Designing a minibinder against a Planctomycetota phosphoesterase

The starting design was an 80-residue minibinder that laid two helices and their connecting loop against a phosphoesterase from Planctomycetota.

Target sequence: MKIGVVSDTHGHTLGTLAAARMLESLELKTVLHCGDIGSTEIPQLLAQFDMHYVTGNVDYDRAALGEAIERLGQHFYGRFGEIELAGRKIALLHSDDHLRFREVQLSGQYDLVCYGHTHQRLIEFQGKTMVLNPGAIYRASPHSIAMVDLATMEAEIIPL

Starting binder: DIIFDLRDDLRQMQRFLRQGELPFPHNIRQFKARLDSDERYLREEIAETTSERNRRSYQRQLRELFVIRREFEDVERRSQ

The binder's first helix ran past target H98 and H117, its loop lay over target R102, Q105 and L106, and its second helix reached target T118, Q120, L122, E124 and R139. All structures and all gains or losses in binding described here came from computation, and none was checked by experiment. Each step was made on the best design so far, the baseline, and compared with it.

1. Changing M to F at position 13 and H to L at position 26 raised predicted affinity, and both were kept. Binder F13 rested against target H98, which methionine had only grazed. Binder L26 gave up hydrogen bonds to target Q105 and E124, retained L122 and added F101. Better nonpolar packing probably helped, though either substitution could be responsible.

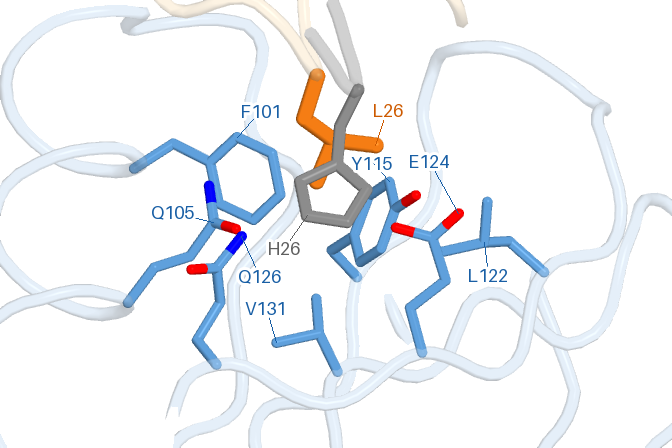
H to L at position 26 near target F101, Q105, L122 and E124, with the old side chain gray, the new one orange and target residues blue. Throughout, dashed lines are the polar contacts of just the one model drawn; the description keeps to bonds found in a majority of the models.

2. The combination of D to S at position 9, F to H at position 13 and S to H at position 37 was predicted to be severely damaging. No reliable bound arrangement emerged. In the baseline, binder D9 hydrogen-bonded to target H98 and H117, binder F13 leaned on target H98, and binder S37 hydrogen-bonded to target Q120, so several interactions were at risk together.

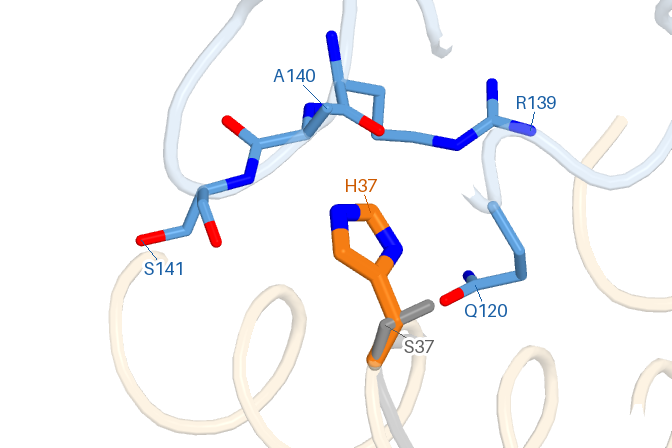
S to H at position 37, superimposed on the baseline pose near target Q120 and R139.

3. A lone substitution, N to Q at position 27, gave a better predicted binder and became the baseline. Asparagine had scarcely reached target H98 and F101, whereas glutamine settled against both. The extra methylene apparently let the same amide chemistry span the gap from the second helix.

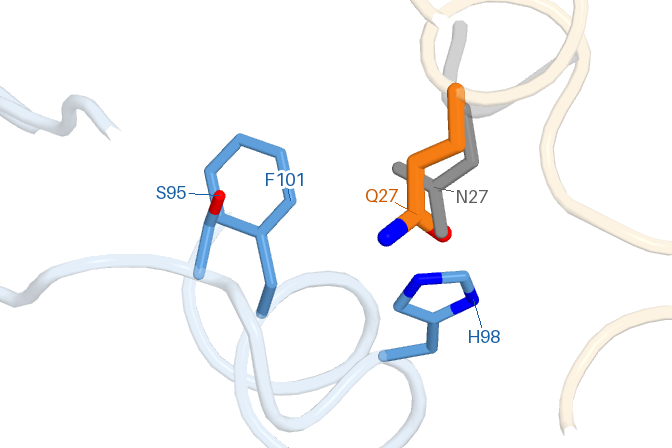
N to Q at position 27 beside target H98 and F101.

4. This step combined E to I at position 21, L to K at position 22, F to L at position 24 and R to K at position 34. Predicted affinity rose, and all were carried forward. In the binder's loop, I21 replaced a salt bridge to target R102 with packing, K22 hydrogen-bonded to that arginine through its backbone, and L24 still covered target R102, Q105 and L106. Binder K34 hydrogen-bonded to target H117 without the old arginine's close approach to target R139, possibly easing repulsion between positive charges.

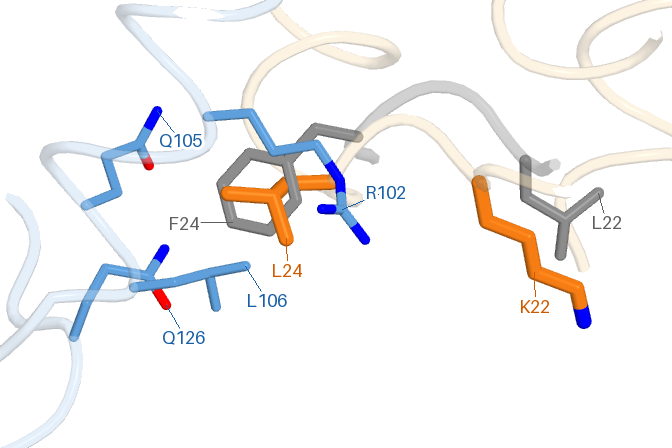
F to L at position 24 and L to K at position 22, with target R102, Q105 and L106.

5. With I to E at position 2 and D to N at position 9, predicted affinity fell sharply. Binder E2 gained a salt bridge to target R139, while binder N9 still hydrogen-bonded to target H98 and H117, losing only its packing against H117. These contacts hardly explain so large a drop. The histidines may prefer a carboxylate to a neutral amide, but that substitution was not isolated.

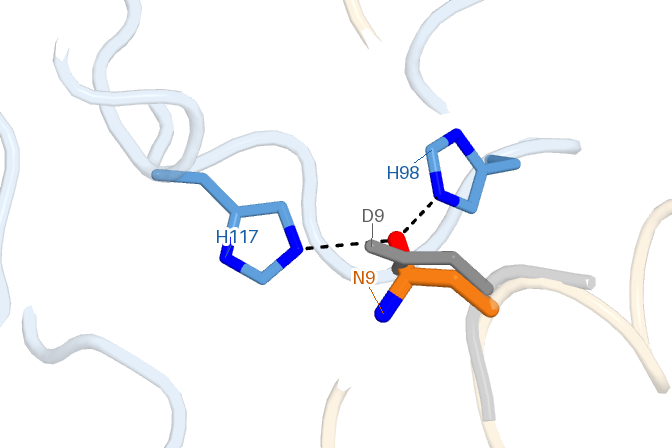
D to N at position 9 beside target H98 and H117.

6. Substituting L to A at position 26 and Q to M at position 30 produced a far poorer predicted binder. Alanine lacked leucine's reach to target F101, L122 and V131. Methionine lay against target F101 and Y115 but lost glutamine's hydrogen bonds to Y115 and T118. Binder K34 also moved near the like-charged target R139, a possible further cost.

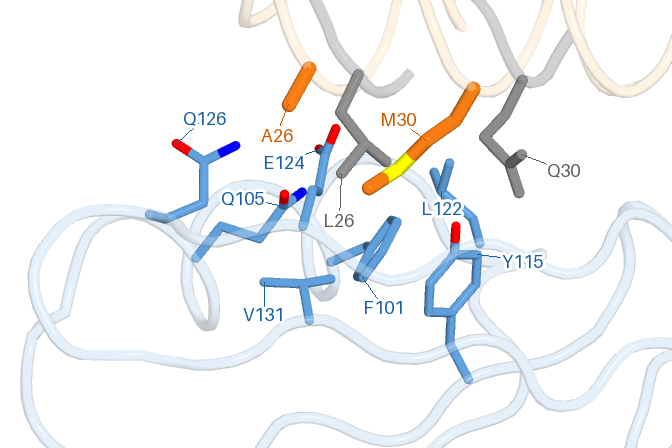
Q to M at position 30 and L to A at position 26, among target F101, Y115, L122 and V131.

7. Next came I to E at position 21, L to E at position 24, D to Q at position 38 and Y to W at position 41, together predicted to diminish binding greatly. The variant could not be placed with confidence. Plausible costs were putting a charge where leucine had covered target L106 and removing binder D38's salt bridge to target R139.

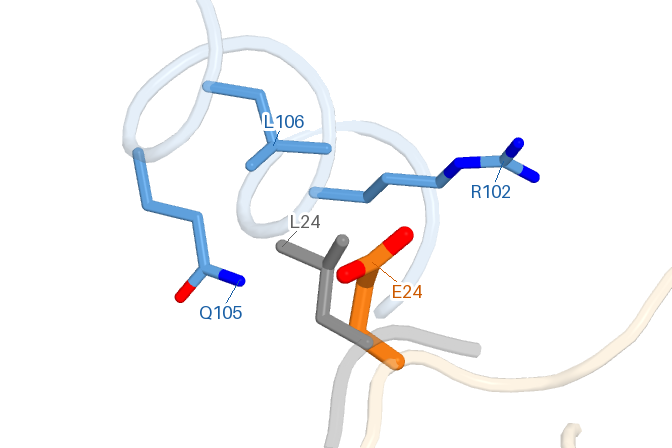
L to E at position 24 near target R102, Q105 and L106.

8. Changing Q to K at position 12, F to S at position 16, L to S at position 26 and A to T at position 33 lowered predicted affinity steeply. Binder S16 lost the packing against target H98 and only brushed L99. Binder S26 traded target F101, L122 and V131 for a hydrogen bond to Q105. A new salt bridge from binder K12 to target D96 apparently could not offset the lost nonpolar contact.

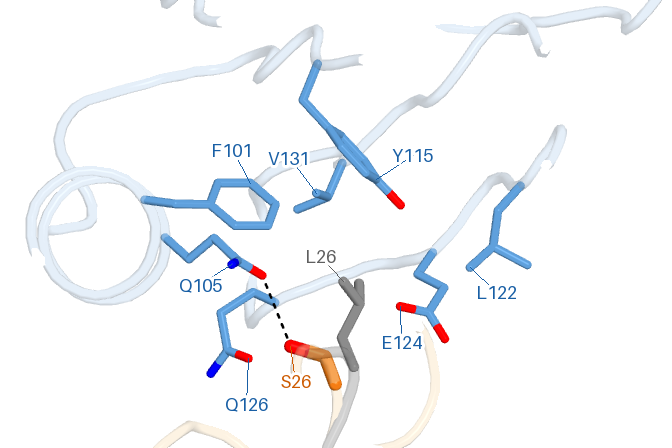
L to S at position 26 with target F101, Q105, L122 and V131.

9. The set of I to V at position 21, K to E at position 22, Q to L at position 30 and Y to W at position 41 made a poorer predicted binder. Positions 21, 22 and 41 kept their partners. Binder L30 could not make glutamine's hydrogen bonds to target Y115 and T118, and binder L26 came away from target F101, L122 and V131, suggesting the trouble lay in this part of the second helix.

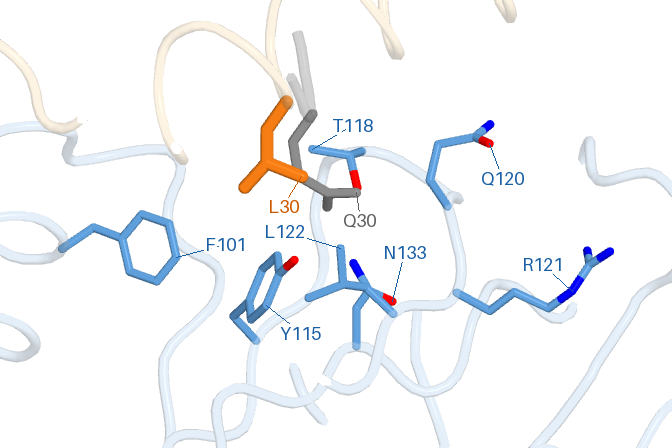
Q to L at position 30 near target F101, Y115 and T118.

10. Together, F to M at position 13, L to K at position 24 and L to F at position 26 were predicted to be highly damaging. With no dependable model of the complex, the cause is uncertain. Phenylalanine may have been too bulky beside target F101 and L122, and lysine may have been repelled by target R102.

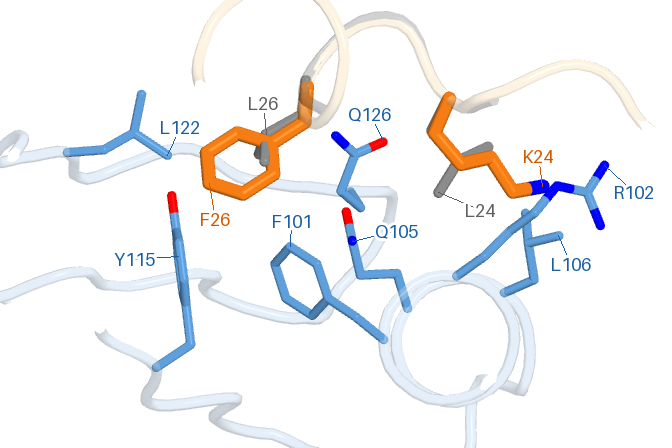
L to F at position 26 and L to K at position 24, overlaid on the baseline pose near target F101, R102, L106 and L122.

11. After I to V at position 21 and Q to N at position 30, predicted affinity fell. Valine still met target R102. The shorter amide kept its hydrogen bond to target Y115 but lost the one to T118, and binder L26 slipped off target L122 and V131. Side-chain length at position 30 therefore seemed to matter, although valine may have contributed.

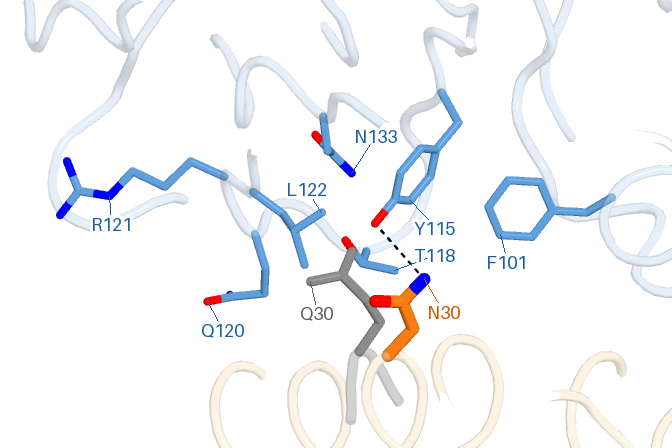
Q to N at position 30 beside target Y115, T118 and L122.

12. On its own, Q to T at position 30 was predicted to diminish binding. Threonine only skimmed target Y115, T118 and L122, making neither of glutamine's hydrogen bonds. This isolated the position and suggested that a polar group there needs enough reach to be useful.

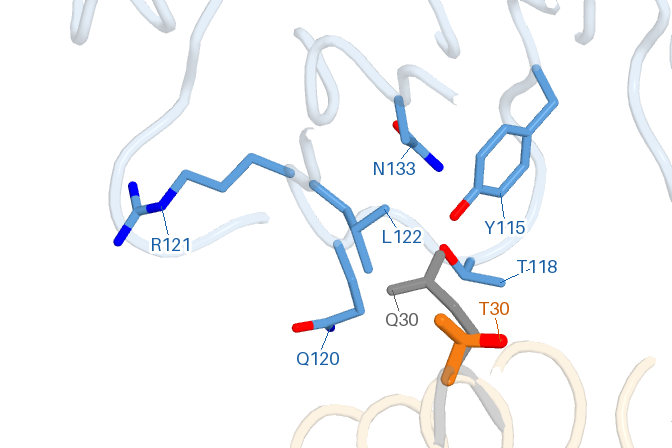
Q to T at position 30 with target Y115, T118 and L122.

13. Combining D to T at position 9, F to I at position 16, Q to L at position 30 and Y to D at position 41 gave a much poorer predicted binder. Binder I16 preserved packing against target H98 and L99. However, binder T9 lost target H117, binder L30 lacked glutamine's hydrogen bonds, and binder positions 2 and 41 both let go of target R139. The damage may have been cumulative.

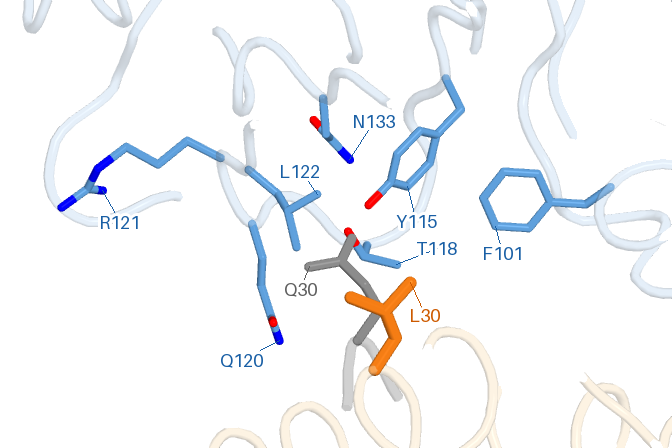
Q to L at position 30 among target Y115, T118 and Q120.

14. The substitutions F to M at position 16, F to Q at position 31 and A to G at position 33 were predicted to boost binding and entered the baseline. Methionine maintained contact with target H98 and L99, while binder Q31 lightly touched target H98, where phenylalanine had no consistent partner. Binder G33 hydrogen-bonded to target Q120 through its backbone, and binder Q30 gained a hydrogen bond to that residue's backbone. Removing alanine's methyl may have allowed a closer fit, but no single substitution can be credited.

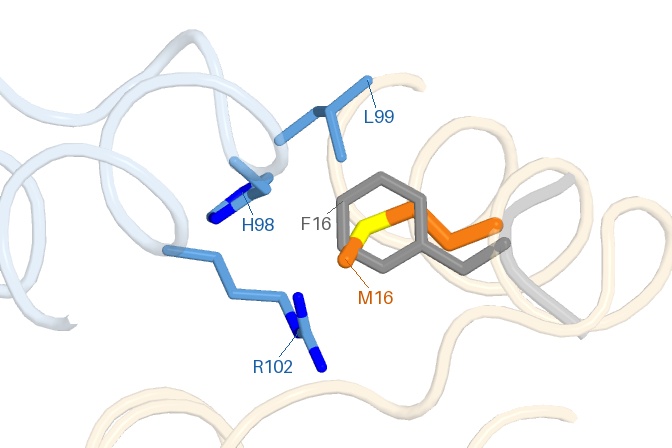
F to M at position 16 beside target H98, L99 and R102.

15. Changing R to H at position 29 was predicted to be tolerated, with binding about level, and the baseline kept arginine. Histidine lost the salt bridge to target E124 and found no lasting replacement, which suggests that this ion pair contributed little.

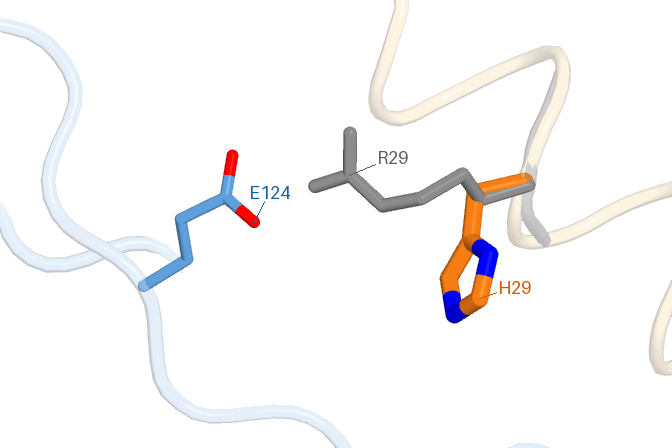
R to H at position 29 near target E124.

16. With I to S at position 2, Q to H at position 12 and L to V at position 24, predicted affinity fell a long way, and no trustworthy placement was found. Histidine may not have reproduced glutamine's hydrogen bonds to the target backbone at D96 and H98. The smaller serine and valine may also have covered less of target R139 and L106, respectively.

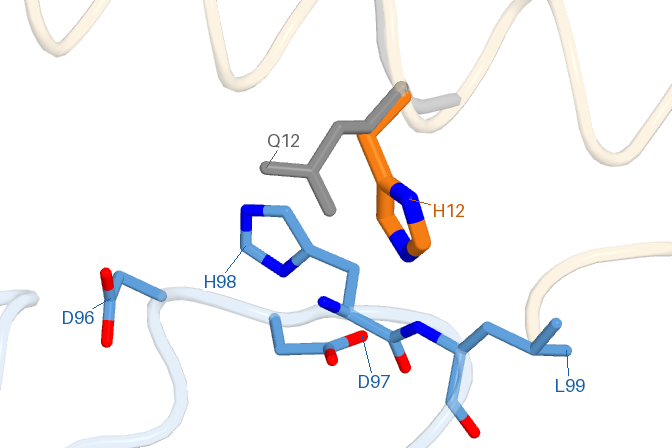
Q to H at position 12, superimposed on the baseline pose near target D96 and H98.

The best design came from step 14 and was a far better predicted binder than the start, with a confidently modelled interface.

Final binder: DIIFDLRDDLRQFQRMLRQGIKPLPLQIRQQKGKLDSDERYLREEIAETTSERNRRSYQRQLRELFVIRREFEDVERRSQ

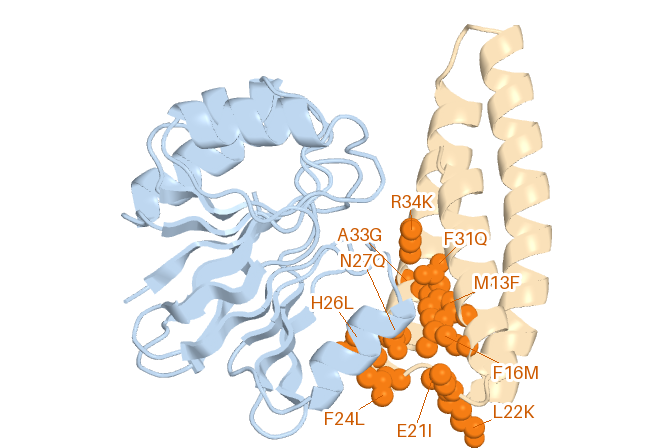
The final complex, with the target pale blue, the binder pale orange and side chains that differ from the start as orange spheres.

For this target, the predictions favored glutamine at binder positions 27 and 30, the preferences best supported by lone substitutions. The first reached the target helix bearing H98, F101 and R102, and the second hydrogen-bonded to target Y115, T118, Q120 and N133. Evidence from combined substitutions favored leucine at position 26 against target F101, L122 and V131, and nonpolar side chains at positions 13, 16, 21 and 24 along the target helix. It also supported keeping binder D9 by the target histidines, Q12 by the target backbone, and I2, D38 and Y41 around target R139, with glycine at position 33 and lysine at position 34.

The predictions argued against shorter or nonpolar residues at position 30 and, less directly, against small or aromatic residues at position 26, charge at position 24 and loss of the carboxylate at position 9. Salt bridges alone were a poor guide, since new ones appeared in much poorer predicted binders and the one at position 29 seemed dispensable.